Designing a minibinder against phosphocarrier protein NPr

The binder covers a mostly helical patch on phosphocarrier protein NPr from Komagataeibacter saccharivorans. Methionines, alanines and an isoleucine give this surface a greasy character, with arginines, histidines and other polar residues nearby. All structures and binding outcomes here come from a computer model, and none has been measured at the bench.

Target sequence: MVADRMAQDTSHEAQARIVNQRGLHARAAARFVTVAEKFDATVDVIHVDMTVSGHSIMGLMMLGAGRGETICIRTQGPQGPQALSALLRLVRAGFDEDD

Starting binder, 94 residues: DEYKEYSGVLLVNKEKLPELYDLFEKALGGSYKYKFEASDGKKFLLDIRKEGIDKDGNTIFSMKAYRIVEDDEDDEDNYKVKPLEKFRLRVKLQ

Co-folded model of the target and the binder:
């Protein structure tokens, strides 16, 4: 049924390991937000037991996620899957930073 | 004039989070303004202020985040900002 498929696809999530030396610092957080805002989707980022908005530079910084640590990215909305894919790629590329 | 409150204590390890450590360390003197830009050229400002120390020895900071919308390259103190968000948090540097 359409309603069942919509409910199954309303939230998308995956884990990513932080690989850049400086972790989720100010510029990395700003880059994340800049990518996230391109999509019609809500974004939550989870580290350990804390959840912050993926649209908040300060929230992302305050997760305290450093190199080698894992975050979970959760997206919802019309472009949830696309947002998730783009954000995963960004994190796995070390926020395009040279370490 | 509502600050978002970060619950708990943010532990900032110098080895794992060197840039964040540097920001709070500089703000221990009272306040620190940190301008930075994302790779797409958008510029931001963090205004970090030391508010006190709690009973457990954690430093209490208030932070205001802004988007820089006009910047005078000839005068570093002459810029215009749009407020984004503000936070209050407890920090332990380690």
């Amino acid at each position: 049924m359409v309603a069942d498929r919509m409910a199954q696809d309303t939230s998308h999530e995956a884990q990513a390991r932080i690989v850049n030396q400086r972790g989720l610092h100010a510029r990395a957080a700003a880059r994340f937000v800049t990518v996230a805002e391109k999509f019609d989707a809500t974004v939550d980022v989870i580290h350990v037991d804390m959840t912050v908005s993926g649209h908040s530079i300060m929230g992302l910084m305050m997760l305290g996620a450093g190199r080698g640590e894992t975050i979970c990215i959760r997206t919802q909305g019309p472009q949830g899957p696309q947002a998730l894919s783009a954000l995963l790629r960004l994190v796995r590329a070390g926020f395009d930073e040279d370490d | 004039d509502e600050y978002k409150e970060y619950s708990g204590v943010l532990l900032v390890n110098k080895e794992k989070l060197p840039e964040l450590y540097d920001l709070f360390e500089k703000a221990l003197g009272g306040s620190y303004k940190y301008k930075f830009e994302a790779s797409d050229g958008k510029k931001f400002l963090l205004d970090i202020r030391k508010e006190g120390i709690d009973k457990d020895g954690n430093t209490i900071f208030s932070m205001k985040a802004y988007r820089i919308v006009e910047d005078d390259e000839d005068d570093e103190d002459n810029y215009k900002v749009k407020p984004l968000e503000k936070f209050r948090l407890r920090v332990k540097l380690q």

At the start, the binder's strands supply much of the contact. Its F36 and F44 lie against target A30, its M63, A65 and F87 against target M58, and its L10 and L89 against target M62. Each variant is made from the best design so far, called the parent, and compared with it. Target residues are always marked as such, and all others belong to the binder.

Variant 1. E85Y is predicted to weaken binding. In the parent, this strand glutamate hydrogen-bonds to target S56 and to the backbone of target M58. With tyrosine, the model finds no reliable placement for the binder. A bulky ring probably cannot reproduce the carboxylate's hydrogen-bond geometry.

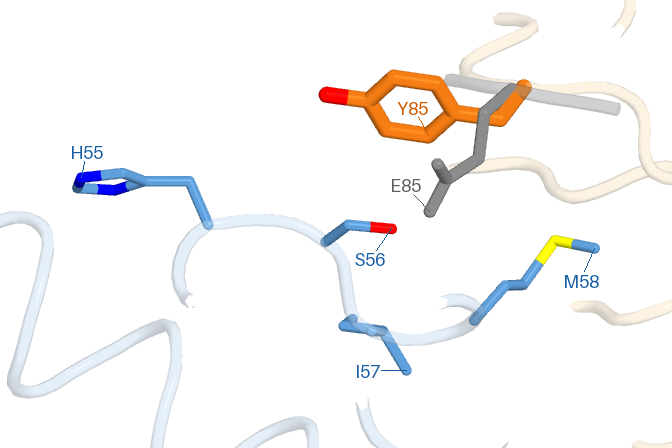
E85Y is overlaid on the parent's pose near target H55, S56, I57 and M58, with the old side chain gray, the new one orange and target residues blue. In every panel, a dashed line is a polar contact in that particular model; the description keeps to bonds found in a majority of the models.

Variant 2. L23R comes out behind in the prediction. The leucine, in the second helix, only grazes target M61, yet the arginine variant has no convincing docked position. So slight a contact explains little, though a charge may be unwelcome beside methionine or may disturb the binder's own packing.

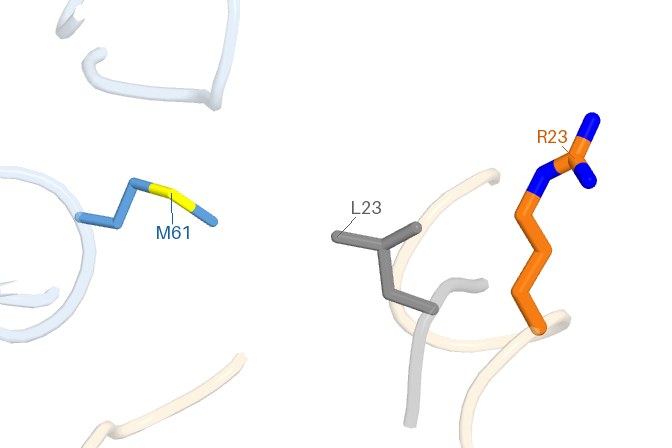
L23R is overlaid on the parent's pose beside target M61.

Variant 3. With F36R, predicted binding is reduced. The phenylalanine extends from the second strand to rest against target A26, R27 and A30, and without it the binder's placement becomes uncertain. Arginine plausibly covers the alanines less well while bringing a like charge near target R27.

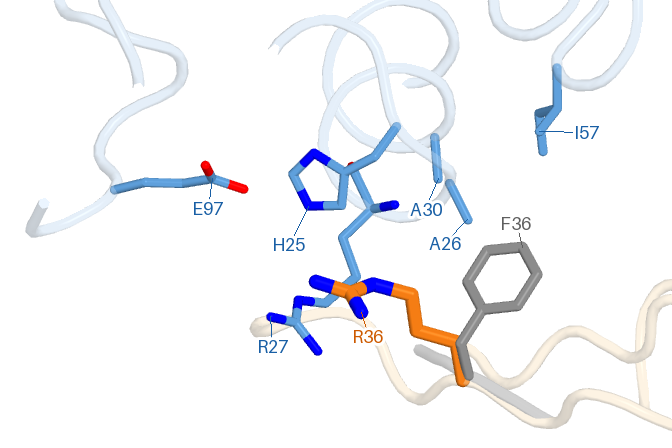
F36R is shown in the parent's pose with target H25, A26, R27, A30 and I57.

Variant 4. L89S leaves predicted binding about the same, and the parent is kept. The strand leucine touches target M62, whereas the serine hydrogen-bonds to the backbone of target A26. The binder sits differently in this prediction, so the tie does not show that serine suits the original site.

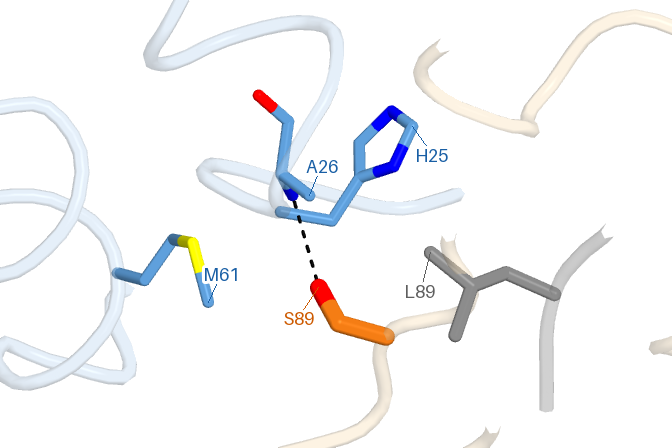
L89S is shown near target H25, A26 and M61, with the parent overlaid on the new pose.

Variant 5. L89V is less likely to bind, by the model, which cannot settle on a complex. Valine is shorter than leucine and may fail to reach target M62. Serine also gives up that contact, but its alternative arrangement may compensate in a way that valine does not.

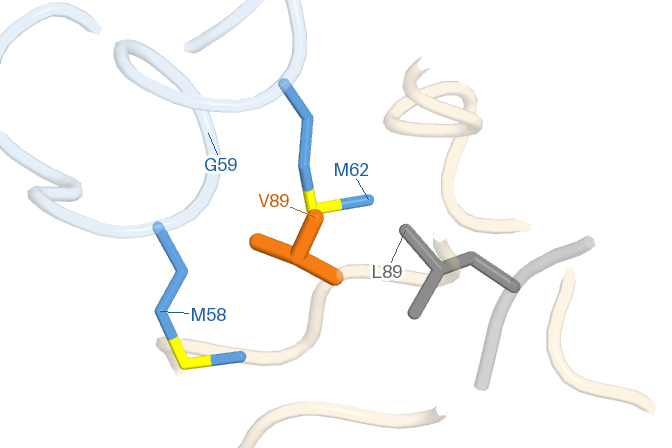
L89V is overlaid on the parent's pose near target M58, G59 and M62.

Variant 6. L17Q+E85M falls behind the parent in the prediction. The mutations replace a loop leucine lying against target G64 and the glutamate that bonds to target S56 and M58, and no dependable pose remains. Losing the carboxylate is a plausible cause, given E85Y, but the effects cannot be separated.

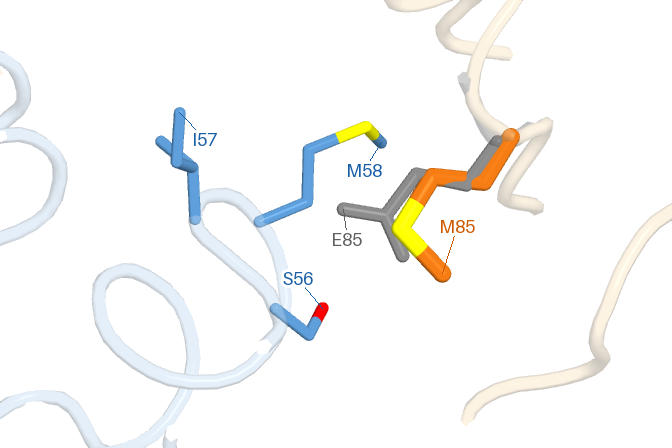
E85M is shown in the parent's pose beside target S56, I57 and M58.

Variant 7. F44M lowers predicted binding. The parent's ring, on the third strand, contacts target A30 and I57, while the methionine variant cannot be placed with confidence. Both side chains are nonpolar, which suggests that shape or flexibility matters here as well as greasiness.

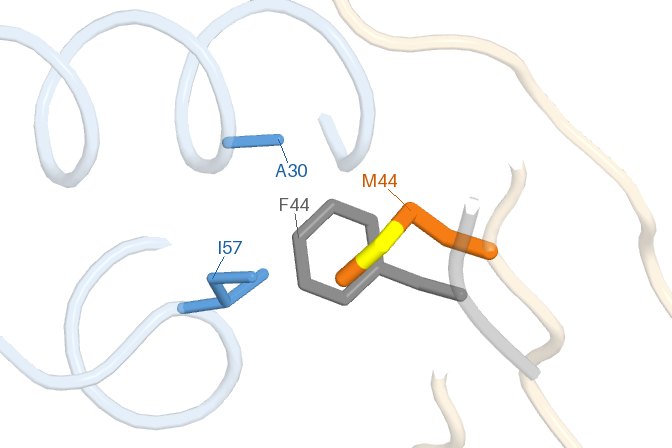
F44M is shown with target A30 and I57.

Variant 8. F44L+P83L comes out far ahead in the prediction and becomes the parent. L44 only brushes target A30 and no longer reaches target I57, and position 83, on the fifth strand, has no stable target contact before or after. Elsewhere, E19 trades a hydrogen bond to target H25 for a salt bridge with target R22, L20 meets target M61, and D40 leaves target T34. The smaller residue at 44 may let the second helix settle closer, or removing proline may improve the fifth strand. Neither mutation is tested alone, so the credit belongs to the pair.

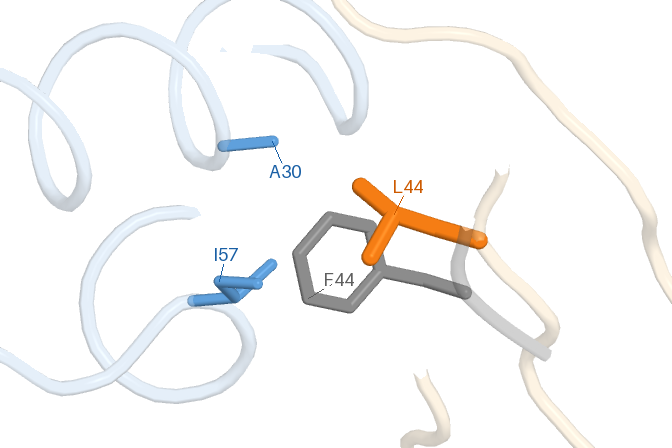
F44L is shown with target A30 and I57.

Variant 9. E19L is predicted to weaken binding greatly. Besides its salt bridge with target R22, this helix glutamate lies against target H25 and A26 and hydrogen-bonds to the latter's backbone. Leucine can make neither polar interaction, which probably explains why the model loses a clear placement for the binder.

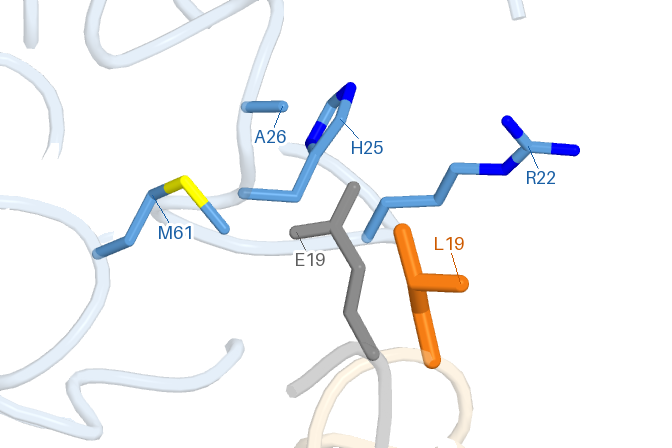
E19L is shown among target R22, H25, A26 and M61.

Variant 10. A65M is much less likely to bind, by the model. The alanine, on the fourth strand, touches target M58, and methionine keeps that contact while also reaching target I57. Added contact need not mean a better fit: the longer side chain may crowd a spot with little room to spare.

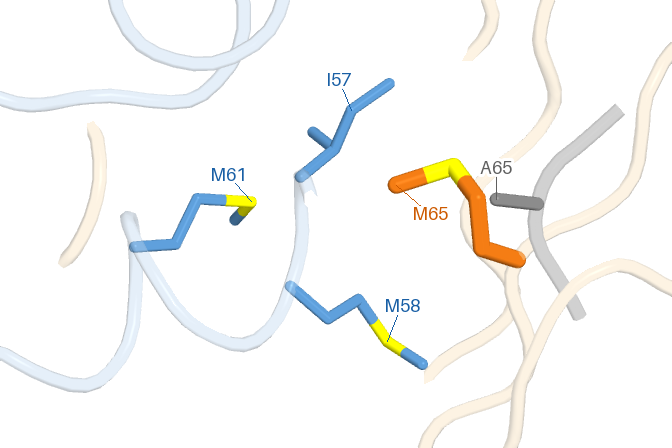
A65M is shown beside target I57, M58 and M61.

Variant 11. F87M improves predicted binding and is carried forward. In the current parent, this fifth-strand phenylalanine contacts only target M58, whereas methionine spans target M58 and M62. E19 also gains contact with target M61, although L89 loses target M62. A flexible side chain may mold to the target's methionines better than a rigid ring does. The same substitution fares worse at position 44, so its value seems to depend on the surroundings.

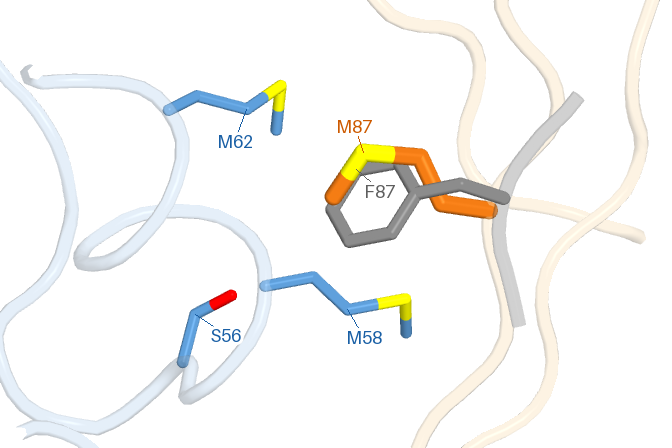
F87M is shown with target S56, M58 and M62.

Variant 12. Y6N is predicted to strengthen binding, and this variant becomes the parent. The tyrosine in the first helix touches target M50 and M62, while asparagine makes no lasting contact with the target. Meanwhile, L89 regains target M62. Removing the ring may free that methionine to nestle against the binder's strand.

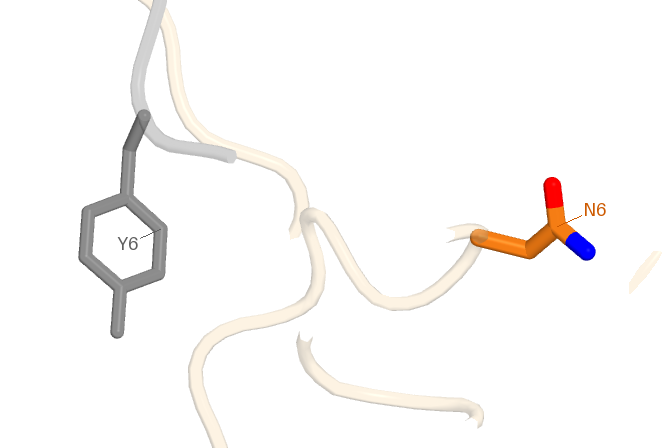
Y6N is shown with the parent overlaid on the new pose and no target residue close enough to draw.

Variant 13. With F36Q+L46P, predicted binding drops sharply. In the parent, F36 covers target A26 and R27 and L46 meets target M61, but the variant yields no trustworthy complex. Glutamine removes an aromatic surface, and proline lacks the backbone NH that strands use for pairing, so either could do harm.

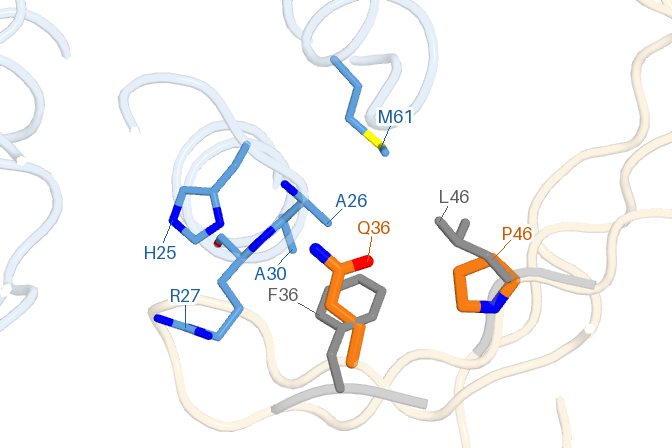
F36Q+L46P is overlaid on the parent's pose near target H25, A26, R27, A30 and M61.

Variant 14. I53V+D71E leaves predicted binding essentially unchanged and is not kept. These positions, on the third and fourth strands, have no consistent contact with the target in either design. A neutral result is reasonable for conservative changes outside the interface.

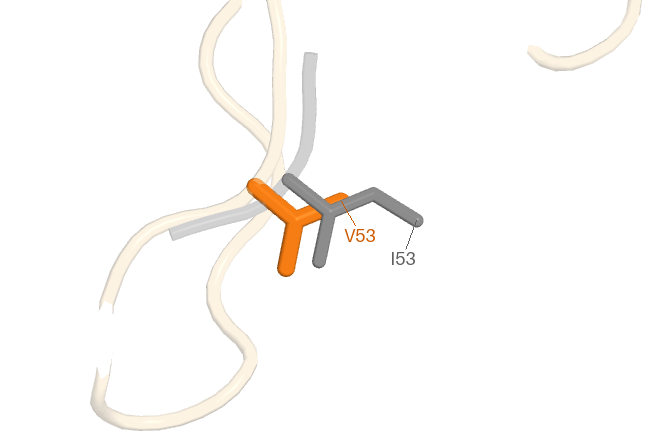
I53V is shown with no target residue near enough to draw.

Variant 15. D47E comes out far behind in the prediction. Neither side chain at this third-strand position steadily touches the target, yet contacts shift elsewhere. K16 loses its backbone hydrogen bond and packing with target G64, and L17 leaves target M62. E19 recovers earlier bonds to target R22 and H25 that the current parent lacks, apparently without making up the loss. The contacts do not reveal how one extra methylene causes this shift.

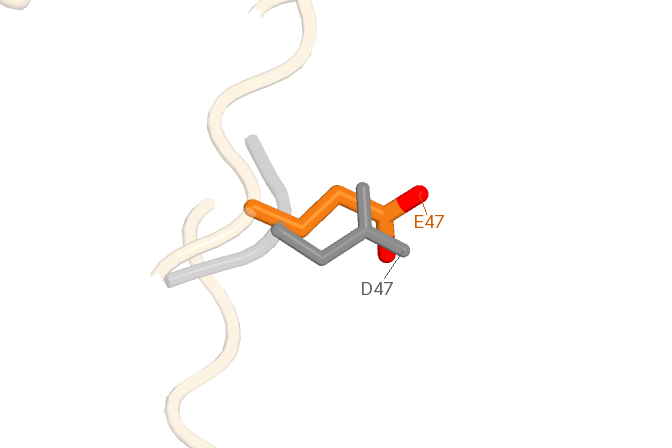
D47E is shown with no target residue within drawing range.

Variant 16. F36N+M63L greatly reduces predicted binding. The pair removes the ring that lies on target A26 and R27 and alters the fourth-strand residue against target M58, leaving the binder's position unresolved. Earlier results cast suspicion on F36N, but the effect of M63L alone is unknown.

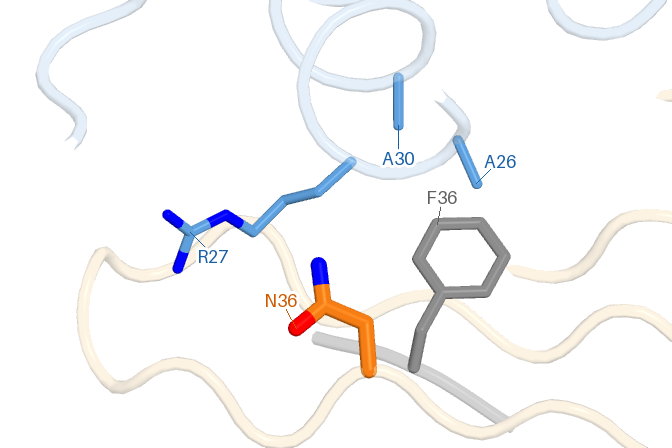
F36N is shown with target A26, R27 and A30.

Variant 17. F36Q makes the binder far less likely to bind, by the model. No credible pose replaces the one in which the ring rests on target A26 and R27. This mutation therefore suffices for a large loss like that of variant 13, though it does not clear L46P. Every polar replacement tried at 36 is part of a losing variant, suggesting that the site favors a broad nonpolar face.

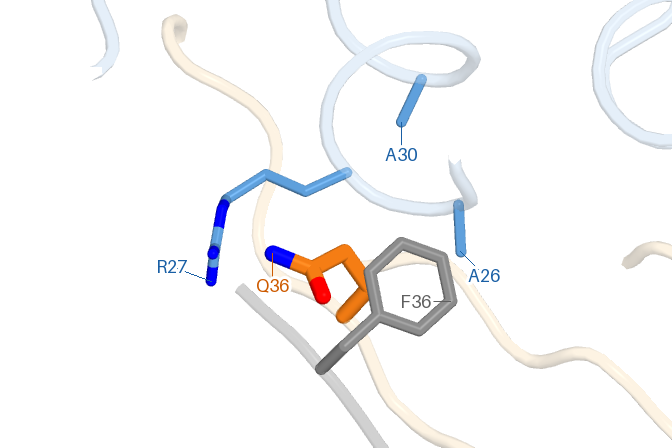
F36Q is shown with target A26, R27 and A30.

The best design overall is variant 12, which carries Y6N+F44L+P83L+F87M. It comes out far ahead of the start in the prediction, and the model is confident in its interface.

Final sequence: DEYKENSGVLLVNKEKLPELYDLFEKALGGSYKYKFEASDGKKLLLDIRKEGIDKDGNTIFSMKAYRIVEDDEDDEDNYKVKLLEKMRLRVKLQ

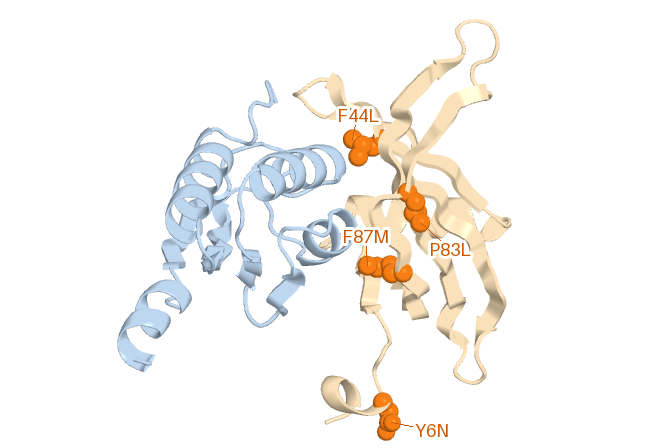
The whole final complex is shown with the target pale blue, the binder pale orange and side chains that differ from the start as orange spheres.

The predictions favor a binder that covers target M58, M61 and M62 with leucines and methionines. Here these are L10, L17, L20, L46, M63, M87 and L89, though not all are tested individually. Fit appears to matter more than bulk: the model prefers methionine to phenylalanine at 87, asparagine to tyrosine at 6, and alanine to methionine at 65. Leucine at 44, against target A30, is favored in combination with leucine at 83.

Around that core, the predictions favor the aromatic F36 against target A26 and R27, along with glutamates that can accept hydrogen bonds. E19 bonds to the backbone of target A26, and E85 to target S56 and the backbone of target I57 and M58. The changes to avoid are polar residues at 36, loss of either glutamate, arginine at 23, methionine at 44 and valine at 89. Aspartate is also worth keeping at 47, where even a conservative mutation without direct target contact carries a large predicted cost.